The target was the UPF0235 protein DRI91_05080 from an Aquificota bacterium, possibly a single domain of it.

Target sequence: MVSWYREGNRGTIIKVKVIPRSSKPGVQGVEGEYLKVRLKSPPVEGKANRELVEVLAKVLGVSKGQVEIIRGVKGRVKEVMLSGVRPEELEDLA

Starting nanobody (VHH), numbered sequentially along the chain: QVQLVESGGGLVQAGGSLRLSCAASGLIFDDYVMGWFRQAPGKEREFVAAITFLDKTRYADSVKGRFTISRDNSKNTQYLQMNSLKPEDTAVYYCAAKRGVLRLELFPYGYWGQGTQVTVSS

Modelled complex:
């Protein structure tokens, strides 16, 4: 089983690893089974999660309403639903 | 104020080459996808190529293998190397920029240059 993303029922689910307290927020790239995303926020749940949604929406060019954290497994590892995004559209990201 | 300025267009014989440049000001390439579109008279604007800030590239099928997009972030400039040109490549070529890496072939690109004419004679 590959991969940092999989089909979901309303779009695509991505696996994200957060790198907190970064001076330059944005997508770092794919490493292993994760999309690595740098955030400015400290690892305070509410702030980091809001920033993650904002960073992903900006980088992917989708609305914030299309980005939903559906599972926050083990702190820095999260699963994120990208509504209305097909898996093949993610081929250009990494 | 964001500006995109194309250069390098002109008249070239079929089979020849041209290199287009697009210099940007007022934006920083770190956050943007840079693209090229073209429009022939009486036709709809069509996607040619795009490059992401992670250096992933996408090409229209009609230009694959002949055109190469690249960028130099230190000069805030992107390039389109066009080889093996055909009369069908005759068009005004537009530099464009957008946020977001999804759907590189589609809208919306938020910023556009004024275009540069490329004419390929047979």
């Amino acid at each position: 089983m590959v991969s940092w993303y999989r089909e979901g029922n309303r779009g695509t689910i991505i696996k994200v690893k957060v790198i907190p307290r970064s001076s330059k927020p944005g997508v770092q790239g794919v490493e292993g089974e994760y999309l690595k995303v740098r955030l400015k926020s400290p690892p305070v749940e509410g702030k980091a999660n809001r920033e993650l949604v904002e960073v992903l929406a900006k980088v992917l060019g989708v609305s914030k309403g299309q980005v939903e954290i559906i599972r926050g497994v083990k702190g820095r590892v999260k699963e994120v639903m990208l509504s209305g995004v097909r898996p093949e559209e993610l081929e250009d990201l990494a | 104020q964001v500006q995109l300025v194309e250069s390098g267009g002109g008249l070239v014989q079929a089979g020849g080459s041209l290199r287009l440049s697009c210099a940007a000001s007022g934006l920083i390439f770190d956050d943007y996808v840079m693209g090229w579109f073209r429009q022939a008279p009486g036709k709809e604007r069509e996607f040619v190529a795009a490059i992401t800030f992670l250096d992933k590239t996408r090409y229209a099928d009609s230009v694959k293998g002949r055109f190469t997009i690249s960028r130099d972030n230190s000069k805030n400039t992107q390039y389109l190397q066009m080889n093996s040109l055909k009369p069908e490549d005759t068009a005004v070529y537009y530099c464009a920029a957008k946020r977001g890496v999804l759907r590189l072939e589609l809208f919306p690109y938020g910023y556009w240059g004024q275009g540069t004419q490329v004419t390929v004679s047979s």

Every structure and every effect on binding described here came from computation rather than experiment.

## Round 1

The binder mutations p.Leu54Phe/p.Leu104Tyr lowered predicted affinity relative to the starting design, which remained the incumbent. Leu54 in CDR2 had rested against target Leu93, and Leu104 in CDR3 against target Asp92, both on one helix. Aromatic rings may have been too bulky there, but the variant could not be placed reliably on the target, so no new contacts could be examined.

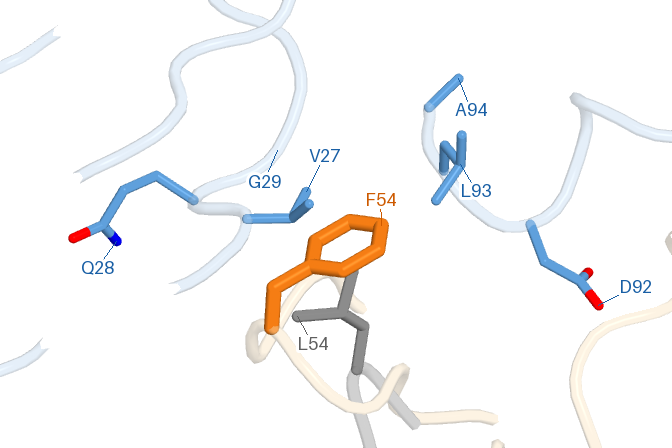
Close-up of p.Leu54Phe near target Gln28, Asp92 and Leu93, with the old side chain gray, the new one orange and target residues blue. Throughout, dashed lines are the polar contacts of just the one model drawn; only those that persist from model to model count as bonds in the text.

## Round 2

With p.Leu54Tyr/p.Leu102Lys, the nanobody was expected to be a weaker binder, and the incumbent stayed. Besides changing the residue facing target Leu93, this pair replaced CDR3 Leu102, which had formed a backbone hydrogen bond with target Leu60 and lain against Leu60, Val85 and Glu89. Lysine could in principle pair with that glutamate, but no dependable model of the complex emerged to show it.

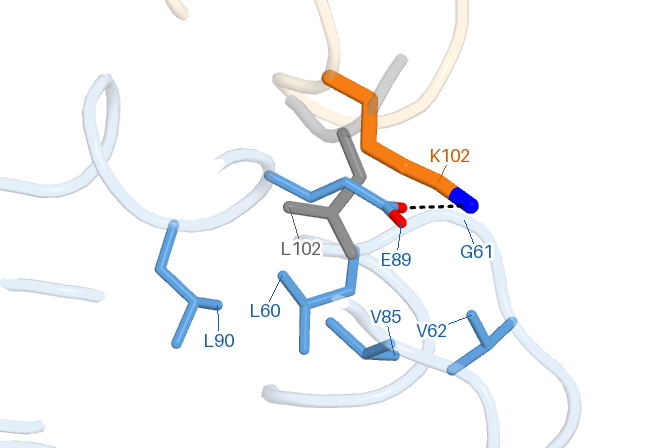
Binder p.Leu102Lys beside target Leu60, Val85 and Glu89.

## Round 3

Predicted affinity fell with p.Lys56Leu/p.Arg103Ser, and the pair was discarded. Binder Lys56 in CDR2 had touched target Asp92, while Arg103 in CDR3 had formed a salt bridge with target Glu89. Removing positive charge opposite this acidic helix plausibly cost electrostatic attraction, although the variant's binding mode was unresolved.

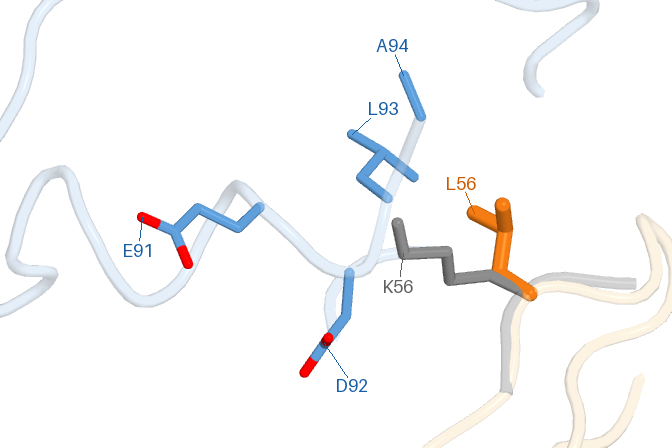
Binder p.Lys56Leu near target Asp92 and Ala94, with the variant laid onto the earlier design's pose.

## Round 4

The CDR3 pair p.Val101Ala/p.Leu102Val gave a weaker predicted binder and was not kept. Binder Val101 and Leu102 had made backbone hydrogen bonds to target Val59 and Leu60, respectively, and their side chains together covered target Leu60, Val85 and Leu93. Shorter side chains would bury less of this hydrophobic surface, a tentative explanation because the variant's position was uncertain.

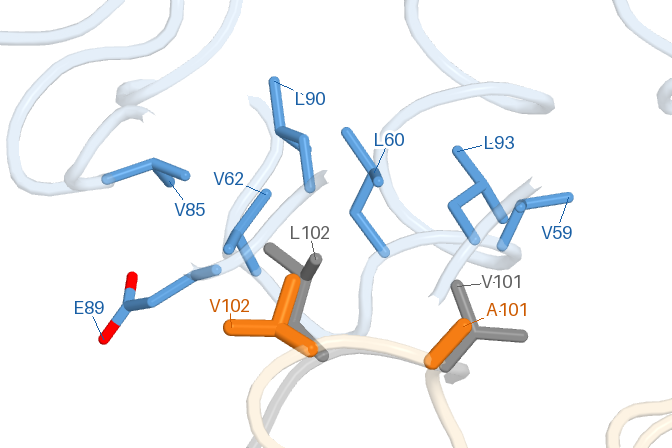
Binder p.Val101Ala and p.Leu102Val against target Val59, Leu60, Val85 and Leu93.

## Round 5

Introducing p.Asp31Glu/p.Arg58Gln reduced predicted affinity, leaving the incumbent in place. Binder Asp31 in CDR1 had formed a salt bridge with target Lys58, and binder Arg58 in CDR2 another with target Asp92. Glutamate preserved the negative charge at greater length, whereas glutamine removed the positive one. The lost charge was a plausible cause, but the mutations were not separated and no trustworthy complex was obtained.

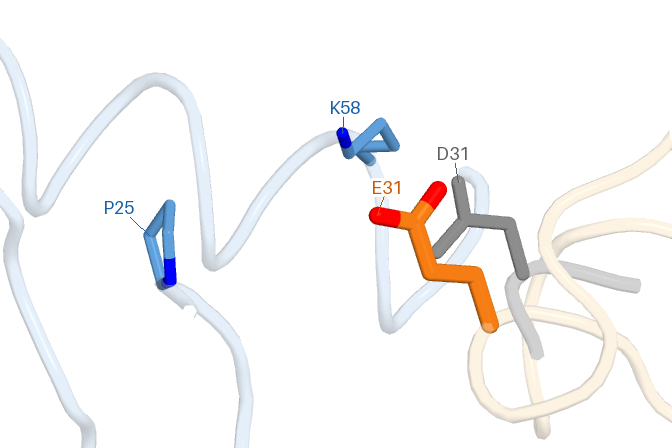
Binder p.Asp31Glu near target Pro25 and Lys58.

## Round 6

Predicted affinity was essentially unchanged by p.Phe53Asn/p.Leu106Arg, and the incumbent was retained. Binder Phe53 in CDR2 had leaned on target Val59, whereas asparagine found no lasting partner. In CDR3, Leu106 had made no consistent contact, and arginine there approached the similarly charged target Arg86. Binder Leu54 also lost target Leu93. These apparent costs may have been offset elsewhere, as binder Lys56 gained a hydrogen bond to the backbone of target Ala94 and binder Val101 settled against target Val59.

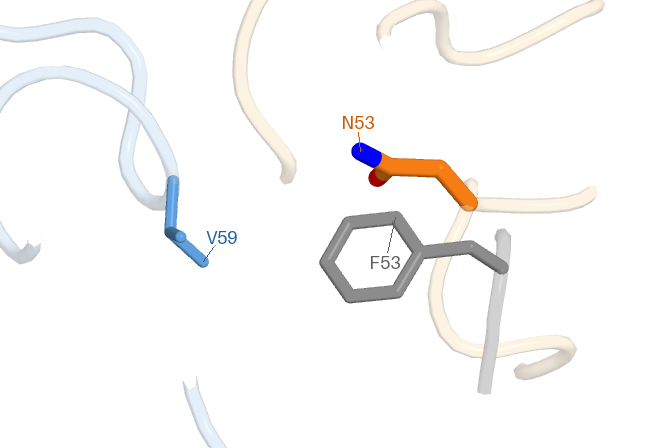
Binder p.Phe53Asn opposite target Val59.

## Round 7

The variant p.Lys56Ser/p.Arg103Ser was expected to bind more weakly than the incumbent and was set aside. As in round 3, it removed the positive charges facing target Asp92 and Glu89 and had no well-defined placement. A small polar residue at binder position 56 thus rescued the pair no more than leucine had, although the shared p.Arg103Ser could have accounted for both results.

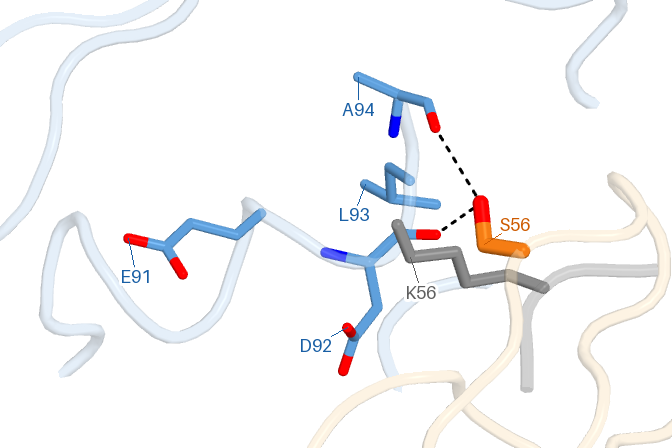
Binder p.Lys56Ser near target Asp92 and Ala94.

## Round 8

After p.Asp30Phe/p.Gly100Ser, predicted affinity fell, so neither mutation was carried forward. Binder Asp30 in CDR1 had formed a salt bridge with Lys24 in a target loop, which phenylalanine could not reproduce. Gly100 in CDR3 had only grazed target Lys58 to Gly61, at the end of a helix. Without a reliable structure for the variant, the contacts did not reveal which change mattered.

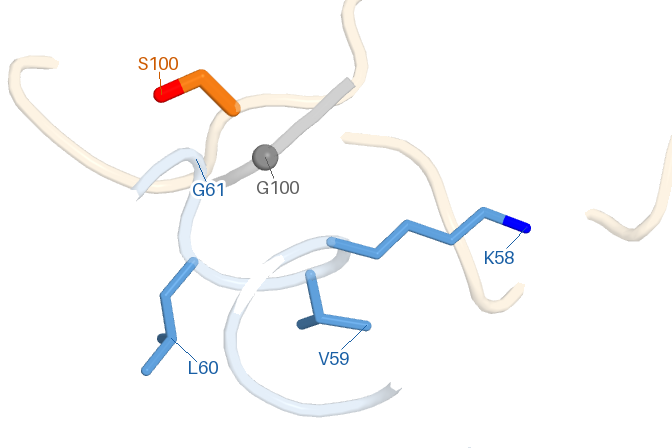
Binder p.Gly100Ser beside target Lys58, Val59, Leu60 and Gly61.

## Round 9

A weaker binder was also predicted for p.Leu54Val/p.Gly100Pro, and the starting design remained the incumbent. Valine at binder position 54 had less reach toward target Leu93, while proline would constrain the CDR3 backbone just before its hydrogen bonds to target Val59 and Leu60. Either could have disturbed the fit, but the modelled arrangement was too uncertain to tell.

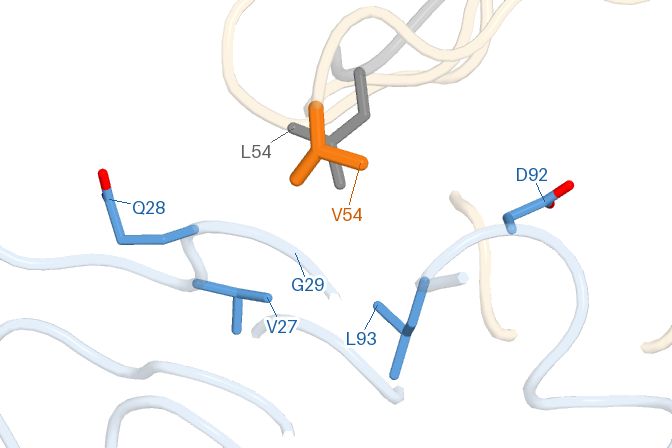
Binder p.Leu54Val near target Val27, Gln28 and Leu93.

## Round 10

Predicted affinity rose with p.Gly100Thr/p.Leu102Arg, and this variant became the incumbent. Where glycine had merely brushed the target, binder Thr100 nestled against target Val59 and Leu60. Binder Arg102 gave up leucine's contact with target Val85, but still lay against Leu60, hydrogen-bonded to its backbone and added a salt bridge with Glu89. Arginine's long stem and charged tip appeared suited to this boundary between hydrophobic and acidic surface. Lysine in round 2 had come with a different partner mutation, so the two were not directly comparable.

CDR2 also gained contacts: Leu54 with target Gln28, Lys56 with the backbone of target Ala94, and Arg58 with target Glu91 through a salt bridge. Neither mutation could be credited alone.

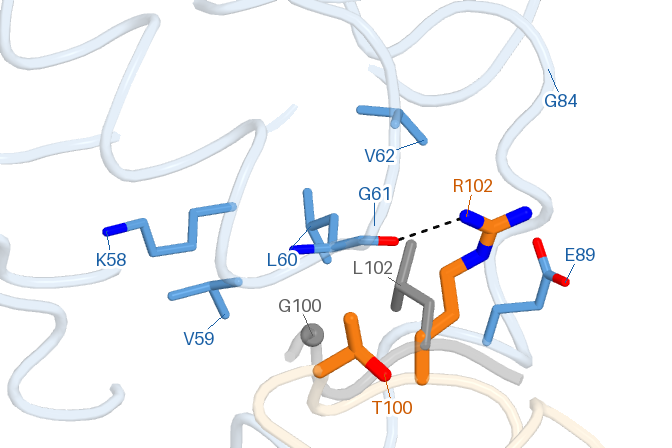
Binder p.Leu102Arg and p.Gly100Thr among target Val59, Leu60, Gly61 and Glu89.

## Round 11

Against the new incumbent, p.Asp30Gly/p.Arg58Tyr caused a large fall in predicted affinity and was rejected. Binder Asp30 had paired with target Lys24, and binder Arg58 with target Glu91 and Asp92. Neither replacement could form a salt bridge, which may explain why the variant lacked a convincing binding mode.

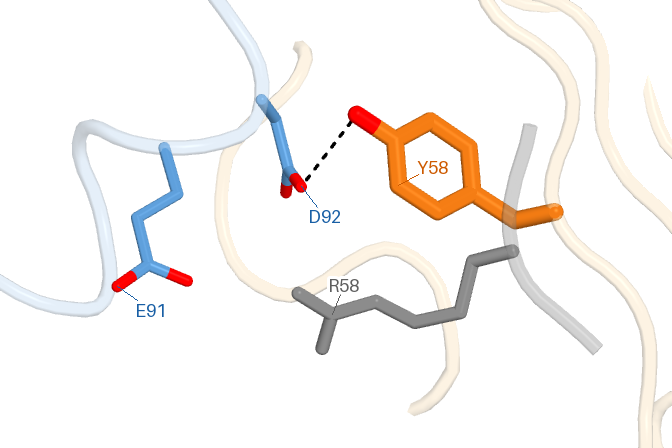
Binder p.Arg58Tyr facing target Glu91 and Asp92.

## Round 12

The CDR2 pair p.Leu54Pro/p.Arg58Pro was expected to give a much weaker binder, and the incumbent stood. Binder Leu54 had spanned Leu93 and the strand residues Val27 to Gly29 of the target, while binder Arg58 engaged target Glu91 and Asp92. Prolines would sacrifice both reach and charge and might distort the loop, though no reliable complex was available to confirm this.

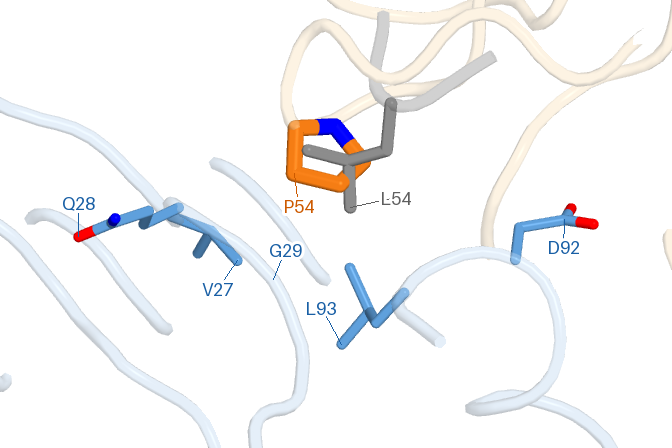
Binder p.Leu54Pro near target Val27, Gln28, Gly29 and Leu93.

## Round 13

Predicted affinity dropped sharply with p.Arg58Phe/p.Arg102Thr, which was not adopted. These binder arginines had supplied the salt bridges to target Glu91 and Asp92 and to target Glu89, respectively, and threonine also offered less surface to target Leu60. The variant could not be positioned with confidence, but the outcome was consistent with the acidic helix favoring positively charged partners.

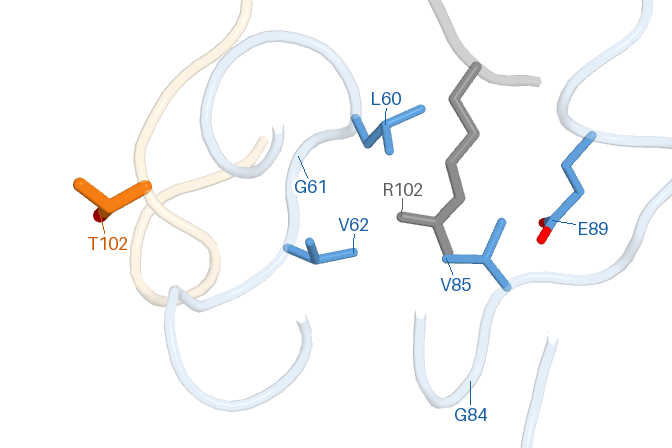
Binder p.Arg102Thr near target Leu60 and Glu89, with the variant laid onto the earlier design's pose.

## Round 14

With p.Asp31Gln/p.Leu106Glu, the nanobody was expected to be a stronger binder, and it replaced the incumbent. By this stage binder Asp31 had no persistent contact, and glutamine only lightly touched target Pro25. Neither leucine nor glutamate at binder position 106 engaged the target consistently, so direct contacts explained little.

Elsewhere, binder Phe53 gained target Val27, and Thr100 exchanged its close fit against target Val59 and Leu60 for hydrogen bonds to the backbones of Val59 and Gly61. Binder Arg58 lost its salt bridge to target Glu91. The benefit may therefore have come from a resettling of the loops.

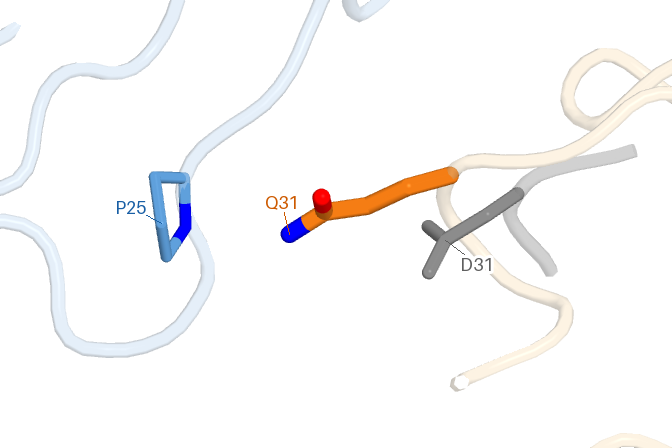
Binder p.Asp31Gln beside target Pro25.

## Round 15

Predicted affinity rose markedly with p.Asp30Tyr/p.Arg103Lys, making this variant the incumbent. Binder Asp30 had by then lost steady contact with the target, whereas Tyr30 lay against target Lys24 and hydrogen-bonded to the backbone of Pro25. Tyrosine can cover a lysine's aliphatic stem and also offer a hydroxyl, which the phenylalanine of round 8 lacked.

At binder position 103, neither arginine nor lysine made a lasting contact, although neighboring Arg102 gained one with target Gly61. The structure pointed to Tyr30 as the likelier contributor, but it was not tested alone.

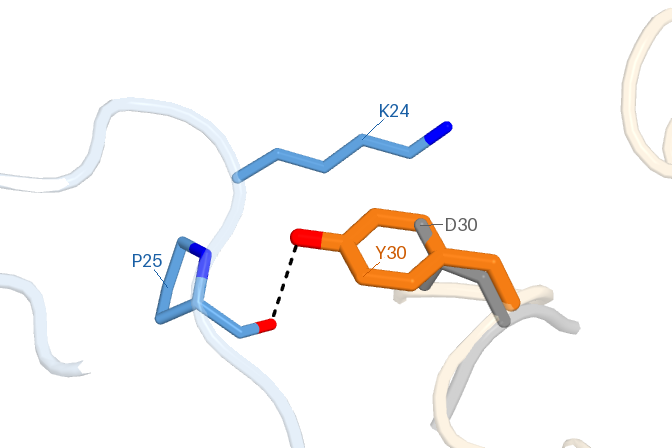
Binder p.Asp30Tyr against target Lys24 and Pro25.

## Round 16

The pair p.Lys56Arg/p.Arg102Val lowered predicted affinity and was not retained. Binder Arg56 preserved lysine's hydrogen bond to the backbone of target Ala94. Binder Val102, however, touched only target Leu60, losing arginine's salt bridge with Glu89 and its contact and hydrogen bond with Gly61. Binder Thr100 also lost its hydrogen bonds to target Val59 and Gly61, while Val101 gained contact with Val59. The loss of this polar network around CDR3 seemed the more probable cause.

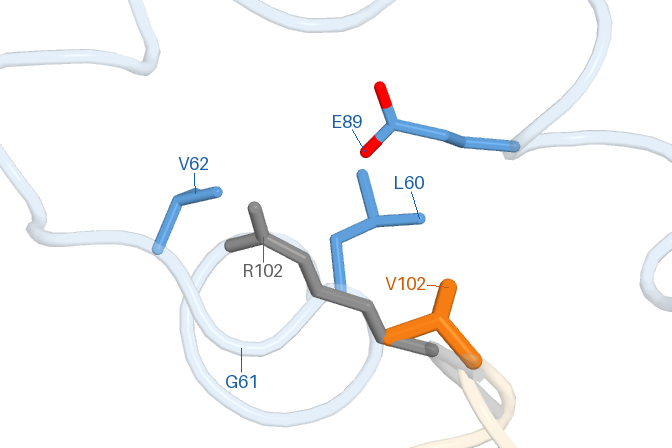
Binder p.Arg102Val near target Leu60, Gly61 and Glu89.

## What the predictions favored

The best design came from round 15 and was expected to be a much stronger binder than the starting nanobody, with a confidently modelled interface. It carried p.Asp30Tyr/p.Asp31Gln/p.Gly100Thr/p.Leu102Arg/p.Arg103Lys/p.Leu106Glu.

Final sequence: QVQLVESGGGLVQAGGSLRLSCAASGLIFYQYVMGWFRQAPGKEREFVAAITFLDKTRYADSVKGRFTISRDNSKNTQYLQMNSLKPEDTAVYYCAAKRTVRKLEEFPYGYWGQGTQVTVSS

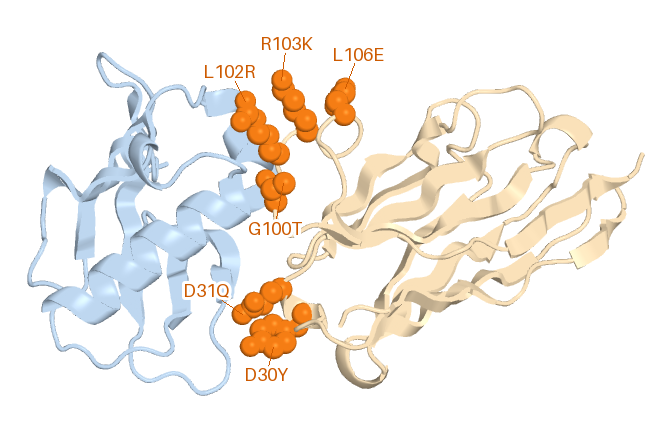
The whole final complex, with the target pale blue, the binder pale orange and side chains that differ from the start as orange spheres.

The predictions favored a CDR3 that hydrogen-bonded to the target backbone at Val59 and Gly61. This took a small hydroxyl-bearing threonine at binder position 100, a hydrophobic valine at 101 against target Leu93, and a long, positive arginine at 102 crossing target Leu60 to reach Glu89. In CDR2, hydrophobic Phe53 and Leu54 covered target Val27 to Gly29, Val59 and Leu93, although Phe53 appeared replaceable in one pairing. Basic residues at binder positions 56 and 58 met the target's Ala94 backbone and Asp92, respectively. In CDR1, Tyr30 and Gln31 both hydrogen-bonded to the backbone of target Pro25, with the aromatic ring beside Lys24.

Because mutations always came in pairs, the cautions were provisional. The predictions disfavored removing positive charge opposite the acidic helix, shortening binder residues 101 and 102, replacing Leu54, and introducing proline into the contacting loops.